Substitutions in a minibinder designed against phosphopantetheine adenylyltransferase

Target, phosphopantetheine adenylyltransferase: MNKKIALMPGSFDPVTIGHYDIARRAAEIFDRLYVVAFVNSEKHGRFQAPDRLRLLEAAFADIPNIHCELSDGLLADYAVRHDIGVLVKGARGSVDFDYELSLSLINRAVEPELDTIILPTKQEYLHISSTMVSEMIKYGRDYANYVPSGTLRLLHELTKKK

Starting binder: QKKYKSDSEFLYQLINFLKKFAKEPEKYGFDKGELFLPLPFKLNYEGLTPQQKKIFELLFKLFAKYGPDVLYDLSYFR

Predicted starting complex, target first:
């Protein structure tokens, strides 16, 4: 599988400035980056899957080697279908790192040619999560500094009552 | 003996089994409110290939350590 092509998977519910930073840094390393919102019908997200994709597309509109998509199924199978050699994950601390390392061992056990890279989250983004952003939206807090700037208009539209 | 077409299919089926177990542990021989290893007769461990045994052991260790949320970070089902 092609080691110059990477996949950054997640729920992106919604995409955060932390996700944006990891994806931007990965896009500087790889020739192509797939940023994929994986659908989980058994878990109710705060945003519908198509809206999560629209937010990803808005976030990464200015990064030409990023491709955004919705998908389901195993991450390893997606990687094989798209000739993707590397998974990209972010880590905010040692607990995240241990978790992501463990997942990488399983993905490699089913697909030996699939590697994982783990990028450390920048210090200024260590406290940011999709859950935090979703709660700020729910309680009417100013979330503008915690999401990619390209998503602001769409997020306001998706979260306003009409 | 070999129940599964591929190691990916085995992982997929194991994830589905563990998701069902996590929702209704009493149906699979676990006591409600306590977490035990899955009953051997619910999974034919002796019939697995060496690689499938490795996949099972890695995933079960993660499931035991981190709980059922780990299952949703390896795959996303409709």
């Amino acid at each position: 599988m092609n080691k110059k092509i990477a996949l950054m998977p997640g729920s992106f519910d919604p995409v955060t400035i932390g996700h944006y930073d990891i994806a931007r840094r990965a896009a500087e390393i790889f020739d192509r980056l797939y940023v994929v919102a994986f659908v989980n019908s058994e878990k109710h997200g705060r945003f519908q899957a198509p809206d999560r994709l629209r937010l990803l597309e808005a976030a990464f509109a200015d990064i030409p080697n990023i491709h955004c998509e919705l998908s389901d199924g195993l991450l390893a199978d997606y990687a094989v279908r798209h000739d993707i050699g590397v998974l990209v994950k972010g880590a905010r601390g040692s607990v995240d790192f241990d978790y992501e390392l463990s997942l990488s061992l399983i993905n490699r056990a089913v697909e030996p040619e699939l590697d994982t890279i783990i990028l450390p989250t920048k210090q200024e983004y260590l406290h940011i999560s999709s859950t935090m952003v979703s709660e700020m939206i729910k309680y009417g807090r100013d979330y503008a500094n915690y999401v990619p700037s390209g998503t602001l208009r769409l997020l306001h539209e998706l979260t306003k009552k009409k | 003996q070999k129940k599964y077409k591929s190691d990916s299919e085995f992982l997929y089926q194991l994830i589905n089994f563990l998701k069902k177990f996590a929702k209704e542990p009493e149906k699979y021989g676990f006591d409600k409110g306590e977490l035990f290893l899955p009953l051997p007769f619910k999974l034919n461990y002796e019939g697995l290939t060496p690689q499938q045994k490795k996949i099972f052991e890695l995933l079960f260790k993660l499931f035991a350590k981190y709980g059922p949320d780990v299952l949703y970070d390896l795959s996303y089902f409709r």

All structures and outcomes below are computational predictions, and none was tested experimentally.

(1) Y12R+D69Q+S75G was made in the starting binder, the first template, where Y12 and S75 lay against target L74 and D69 grazed target Y99. With these substitutions, the binder was predicted to hold the target more firmly, and it became the template. R12 kept the contact with target L74 and added a salt bridge to target D77, while Q69 hydrogen-bonded to target K43. G75 made only light contact, and binder R78 stopped packing against target D72. The new polar pairings may have helped, although no substitution was tested alone.

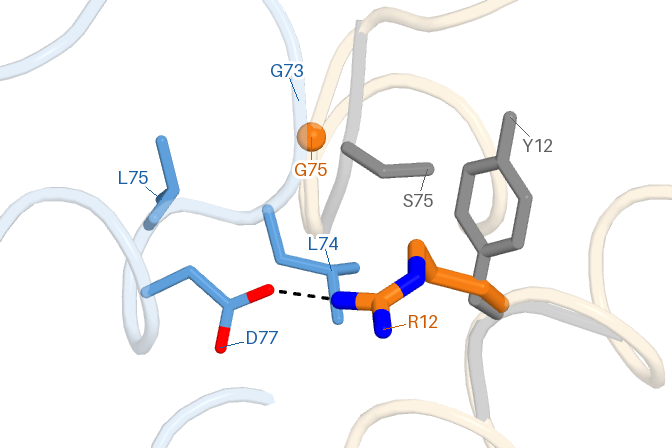
S75G and Y12R near target G73, L74, L75 and D77, with old side chains in gray, new ones in orange and target residues in blue. Each close-up shows one of several predicted models, with close polar atoms joined by dashes; a bond that most other predictions lack is treated as absent in the text.

(2) D7R+S8A altered the first helix, where D7 lightly touched target A109 and V110 and S8 hydrogen-bonded to target D77. This sequence was predicted to bind more loosely and was dropped. R7 gained packing and a hydrogen bond at target V110 and a salt bridge to target E111, but A8 made no stable contact. Binder L74 lost its backbone hydrogen bond to target L75, and binder Y76 its packing against target F38 and V39. These losses apparently outweighed the gains.

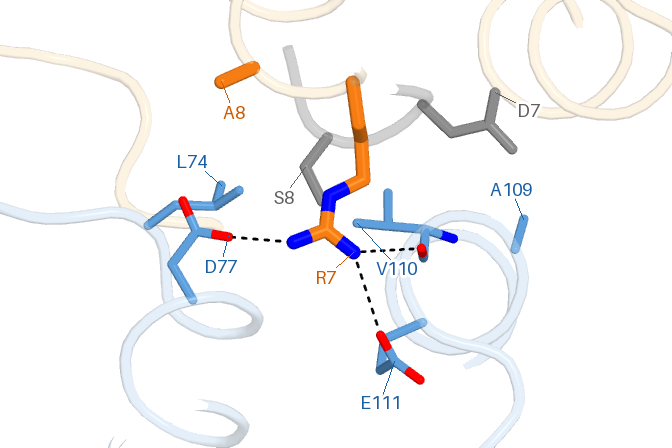
D7R and S8A with target L74, D77, A109, V110 and E111.

(3) D7K+D73M replaced D7, at the edge of target A109 and V110, and D73, which both packed against and hydrogen-bonded to target Y99. Predicted affinity fell sharply, and the template was kept. No reliable arrangement of the complex emerged. Methionine is a much poorer hydrogen-bond acceptor than a carboxylate, which suggested one cause, though the lysine could also have contributed.

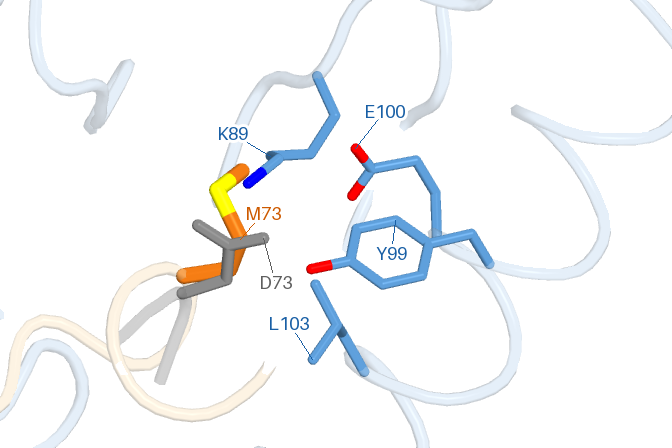
D73M with target K89, Y99, E100 and L103.

(4) Y76F+F77S+R78D changed the binder's tail. Y76 hydrogen-bonded to target S11, lay against target F38, V39 and N40, and paired backbones with target G73; F77 covered target G73 and L74, and R78 grazed target S41. The modelled binder stuck about as well as before, and the template stood. F76 lost the S11 and F38 contacts but kept the others, and S77 had no steady partner. D78 hydrogen-bonded to target S41, a gain perhaps offset by repulsion from target E42.

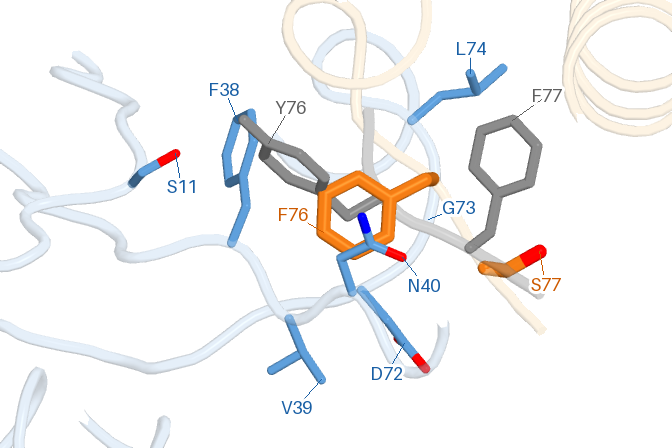
Y76F and F77S with target S11, F38, V39, N40, D72, G73 and L74.

(5) Y76F+F77S removed the hydroxyl bonded to target S11 and the ring covering target G73 and L74, leaving binder R78 intact. The variant was computed to engage the target about as strongly as the template and was not adopted. F76 retained its packing and backbone pairing, whereas S77 only brushed target N40 and G73. The hydroxyl at 76 and the ring at 77 thus seemed dispensable, and comparison with variant 4 indicated little net effect of R78D.

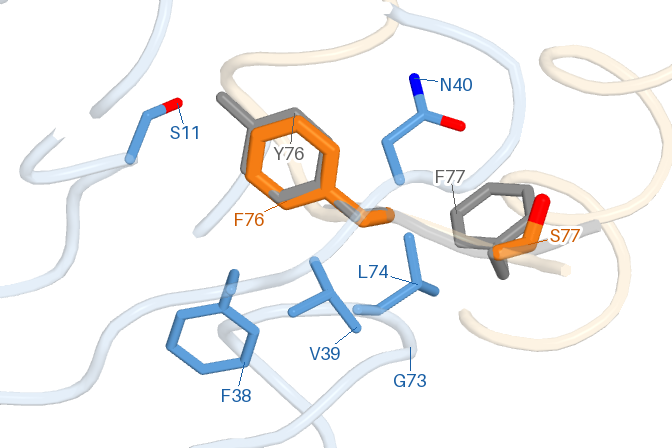
Y76F and F77S with target S11, F38, V39, N40, G73 and L74.

(6) L11M+F77H replaced L11, nestled against target L74, I106 and V110, and F77, over target G73 and L74. With this pair, the binder held the target less firmly in the prediction, so the template remained. M11 kept the leucine's partners, H77 skimmed target V39 and N40, and binder Y76 left target F38. The contacts did not explain the decline, since variant 4 had tolerated similar losses.

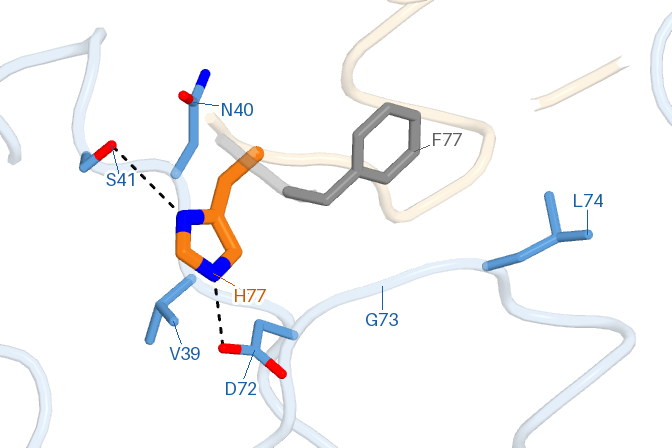
F77H with target V39, N40, S41, D72, G73 and L74.

(7) L58M+Y72N changed L58, which rested on target L105 and I106, and Y72, which touched target N40 and hydrogen-bonded to target E42. The sequence bound with essentially unchanged predicted tightness and was not carried forward. M58 covered the same residues, and N72 hydrogen-bonded to target N40. Methionine probably served as an equivalent hydrophobic group, while the bond to target E42 appeared nonessential.

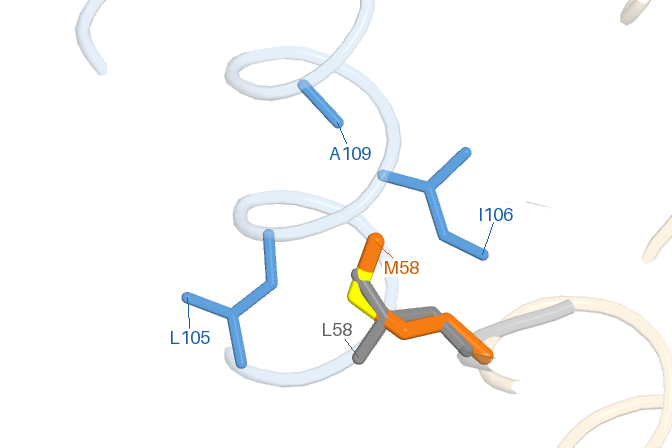
L58M with target L105, I106 and A109.

(8) L59W+Y72H replaced L59, in contact with target I106, and Y72, beside target N40 and E42. Predicted affinity dropped steeply, and the template was retained. The binder could not be placed with confidence. Because position 72 had accepted asparagine, the likelier cause was a bulky tryptophan in space suited to leucine, but the two effects were not separated.

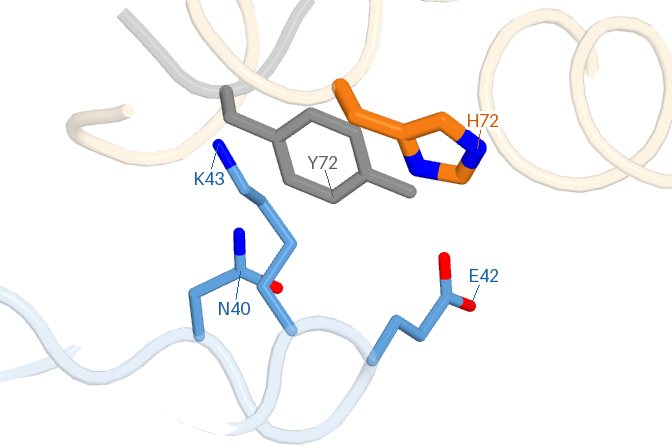
Y72H, laid onto the template's pose, with target N40, E42 and K43.

(9) Y72F+D73Y+F77W altered the side chains facing target N40 and E42, target Y99, and target G73 and L74, respectively. The substitutions were predicted to make the binder stick far less tightly and were discarded. No dependable structure of the complex was obtained. As in variant 3, the carboxylate that bonded to target Y99 was gone, although crowding by the larger rings was also plausible.

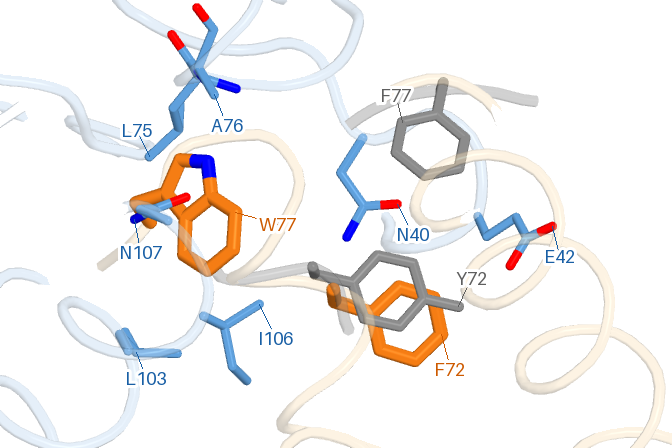
F77W and Y72F, laid onto the template's pose, with target N40, E42, L75, A76, L103, I106 and N107.

(10) K23F+I55A+D73S replaced K23, salt-bridged to target E42; I55, seated on target A109 and V110; and D73, bonded to target Y99. The variant was computed to engage the target much less strongly than the template, which was kept. Its position on the target was uncertain. Removing a charge pair, shortening a hydrophobic side chain and changing a hydrogen-bond partner may have weakened three regions at once.

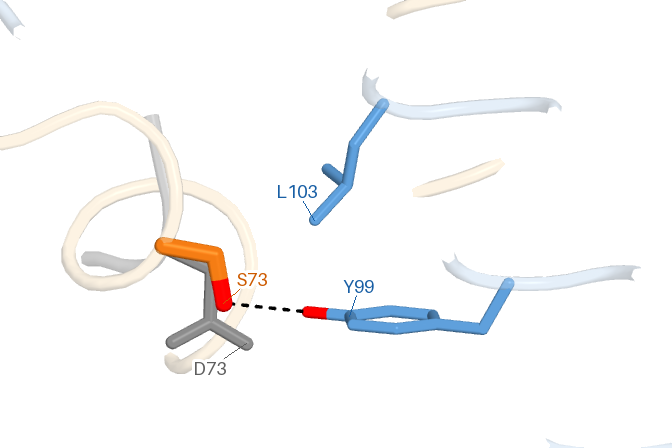
D73S with target Y99 and L103.

(11) I55Q+L62N changed the second helix, where I55 met target A109 and V110 and L62 met target S102 and L103. With these substitutions, the binder was expected to hold the target far less firmly, and the template stayed. The new contacts could not be assigned reliably. Both amides would have faced a largely nonpolar helix, where they would probably shed water without finding enough replacement hydrogen bonds.

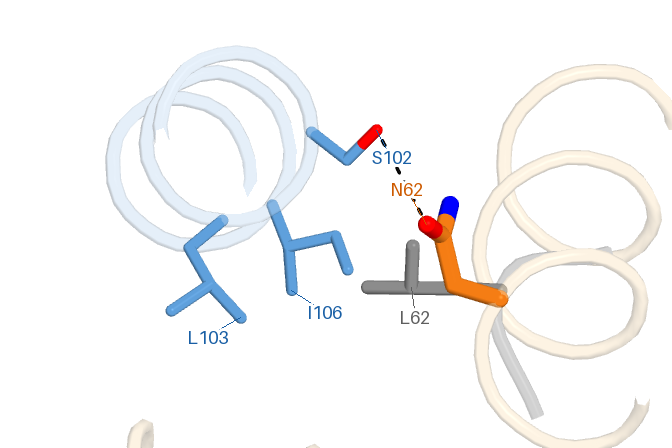
L62N with target S102, L103 and I106.

(12) L62F+Q69A replaced L62, against target S102 and L103, and Q69, hydrogen-bonded to target K43. The sequence was predicted to bind more loosely and was set aside. F62 kept the leucine's partners and also reached target Y99 and I106, whereas A69 made no lasting contact. The ring may have crowded the interface despite touching more of the target, or the lost hydrogen bond may have contributed.

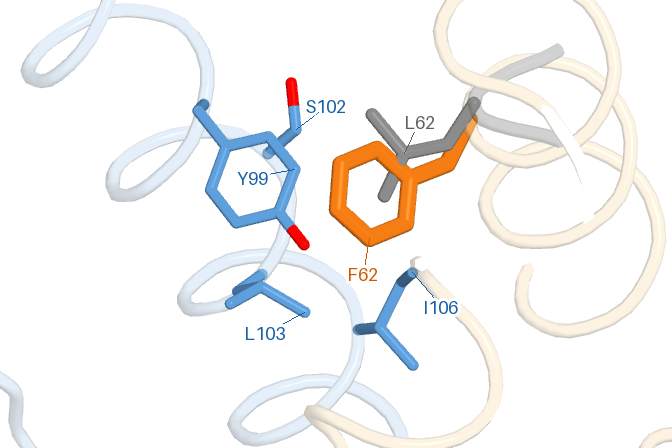
L62F with target Y99, S102, L103 and I106.

(13) D7G+R12S+D73E changed D7, near target A109 and V110; R12, which touched target L74 and paired with target D77; and D73, bonded to target Y99. Predicted affinity stayed about the same, and the template was unchanged. E73 preserved both the hydrogen bond and the packing, S12 kept its packing without the salt bridge, and G7 grazed target V110. Other contacts shifted, with binder L62 exchanging target S102 for Y99. Glutamate probably sufficed because it retained the carboxylate, and the salt bridge seemed dispensable here.

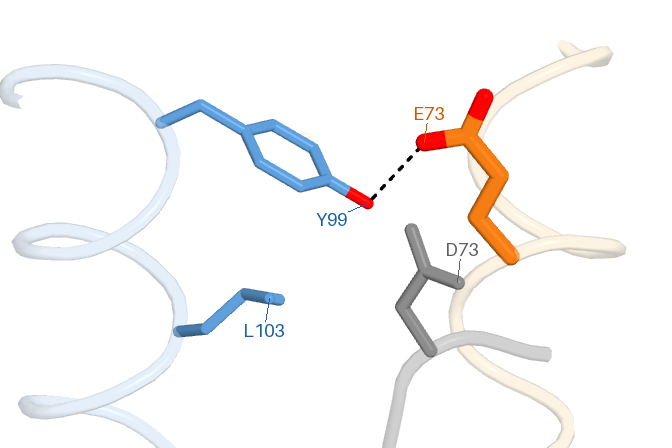
D73E with target Y99 and L103.

(14) Q69R+Y72M+Y76H replaced residues hydrogen-bonded to target K43, E42 and S11, respectively. The modelled binder stuck about as tightly as before, and the variant was not adopted. R69 only brushed target Y99, and M72 had no steady partner. H76 kept the packing against target F38, V39 and N40 and the backbone pairing with target G73, and added a hydrogen bond to the F38 backbone. Position 76 apparently accepted several aromatic rings, and none of the three original side-chain bonds seemed essential.

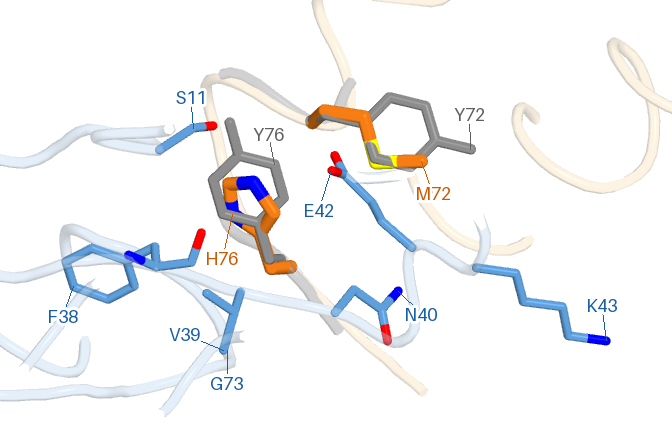
Y76H and Y72M with target S11, F38, V39, N40, E42, K43 and G73.

(15) D73A+G75Q+F77Y altered D73, the partner of target Y99; G75, lightly touching target G73, L74 and L75; and F77, over target G73 and L74. The variant engaged the target less strongly than the template in the prediction and was dropped. A73 lay against target L103 instead of Y99, Q75 covered target G73 and L74, and Y77 made only glancing contacts. The new packing may not have compensated for the missing bond to target Y99.

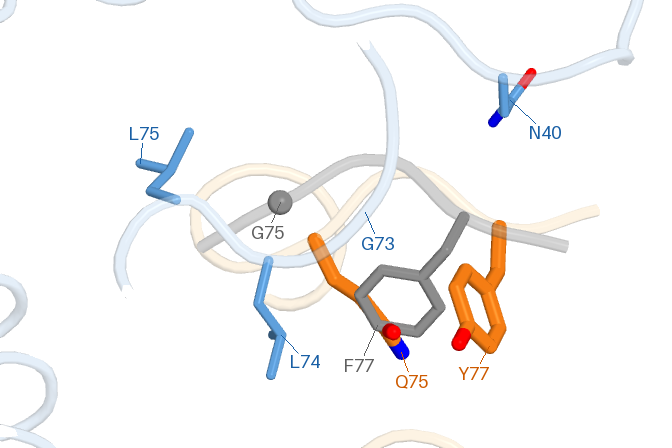
F77Y and G75Q with target N40, G73, L74 and L75.

(16) Q51E+L59E+Y66W replaced Q51, hydrogen-bonded to the backbone of target A109; L59, against target I106; and Y66, against target Y99. Predicted affinity decreased greatly, and the template stood. The model gave no trustworthy binding mode. Glutamate cannot ordinarily donate a hydrogen bond to a backbone carbonyl and is costly to bury beside isoleucine, so either new charge might have been responsible, as might the larger ring.

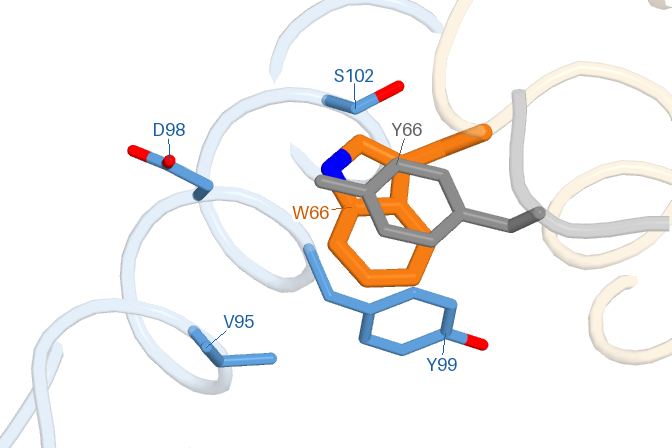
Y66W with target V95, D98, Y99 and S102.

(17) D73V+G75V changed D73, bonded to target Y99, and G75, alongside target G73, L74 and L75. The pair was predicted to make the binder stick much less tightly and was discarded. No well-defined complex resulted. Besides the loss of the carboxylate, a branched side chain at 75 could have disturbed the backbone pairing made by the flanking binder residues L74 and Y76.

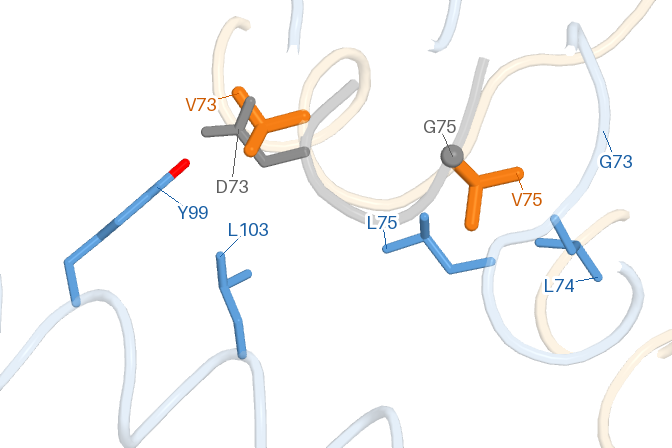
D73V and G75V with target G73, L74, L75, Y99 and L103.

(18) L62A+Y66F replaced L62, against target S102 and L103, and Y66, against target Y99. The variant was computed to engage the target more strongly than the template and took its place. A62 only grazed target S102 and I106, while F66 lay against target D98 and Y99. The backbones of binder Q69 and V70 gained hydrogen bonds to target Y99, and V70 also reached target L103. A small nonpolar residue at 62 may have let the third helix settle closer, consistent with the poorer phenylalanine and asparagine variants, but its effect was not separated from that of Y66F.

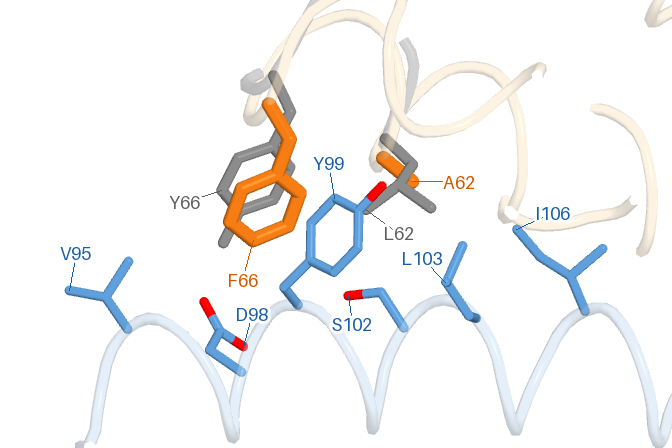
Y66F and L62A with target V95, D98, Y99, S102, L103 and I106.

(19) D7N+L14A changed D7, which in the new template rested on target V110, and L14, which had no stable target contact. With these substitutions, the binder was predicted to hold the target more firmly, and it became the template. N7 only skimmed target A109 and V110, and A14 still lacked a steady partner. The contacts did not account for the gain, which might have reflected altered charge or packing within the binder.

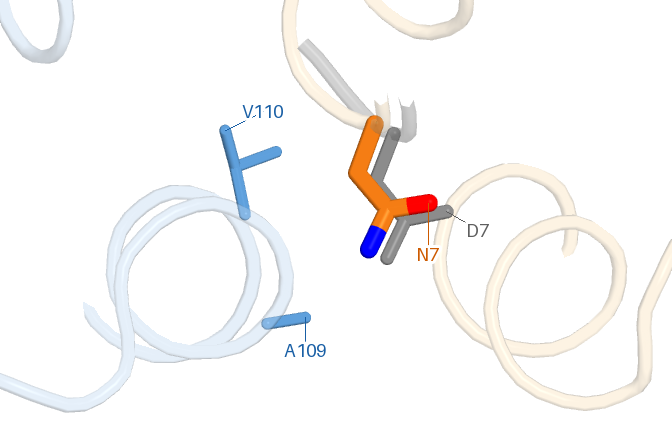
D7N with target A109 and V110.

Variant 19 was the best design overall, with predicted binding far stronger than that of the starting binder. It carried D7N+Y12R+L14A+L62A+Y66F+D69Q+S75G.

Final binder: QKKYKSNSEFLRQAINFLKKFAKEPEKYGFDKGELFLPLPFKLNYEGLTPQQKKIFELLFKAFAKFGPQVLYDLGYFR

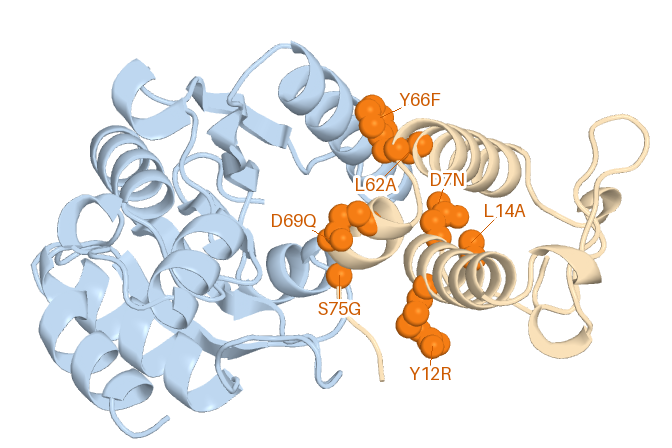
The final complex, with the target in pale blue, the binder in pale orange and side chains that differ from the start as orange spheres.

Overall, the predictions favored a nonpolar binder face against target L103, L105, I106, A109 and V110, supplied by binder L11, I55, L58, L59, V70 and L74. Hydrogen bonds from binder S8 to target D77 and from binder Q51 to the backbone of target A109 accompanied this packing. Around target Y99, they favored a carboxylate at binder position 73, and phenylalanine at 66 together with alanine at 62. The favored tail paired the backbones of binder L74 and Y76 with target L75 and G73, with glycine between them and an aromatic ring at 76 against target V39 and N40. Binder positions 12, 69, 72, 77 and 78 each tolerated at least one change of chemistry.

The predictions disfavored variants that removed the carboxylate at 73, put alanine or glutamine at 55, placed a bulky or polar residue at 59 or 62, or replaced the glycine at 75 with a larger residue. Both variants with a positive charge at 7 also fared worse. Each of these substitutions came with others, so the individual preferences remained inferences.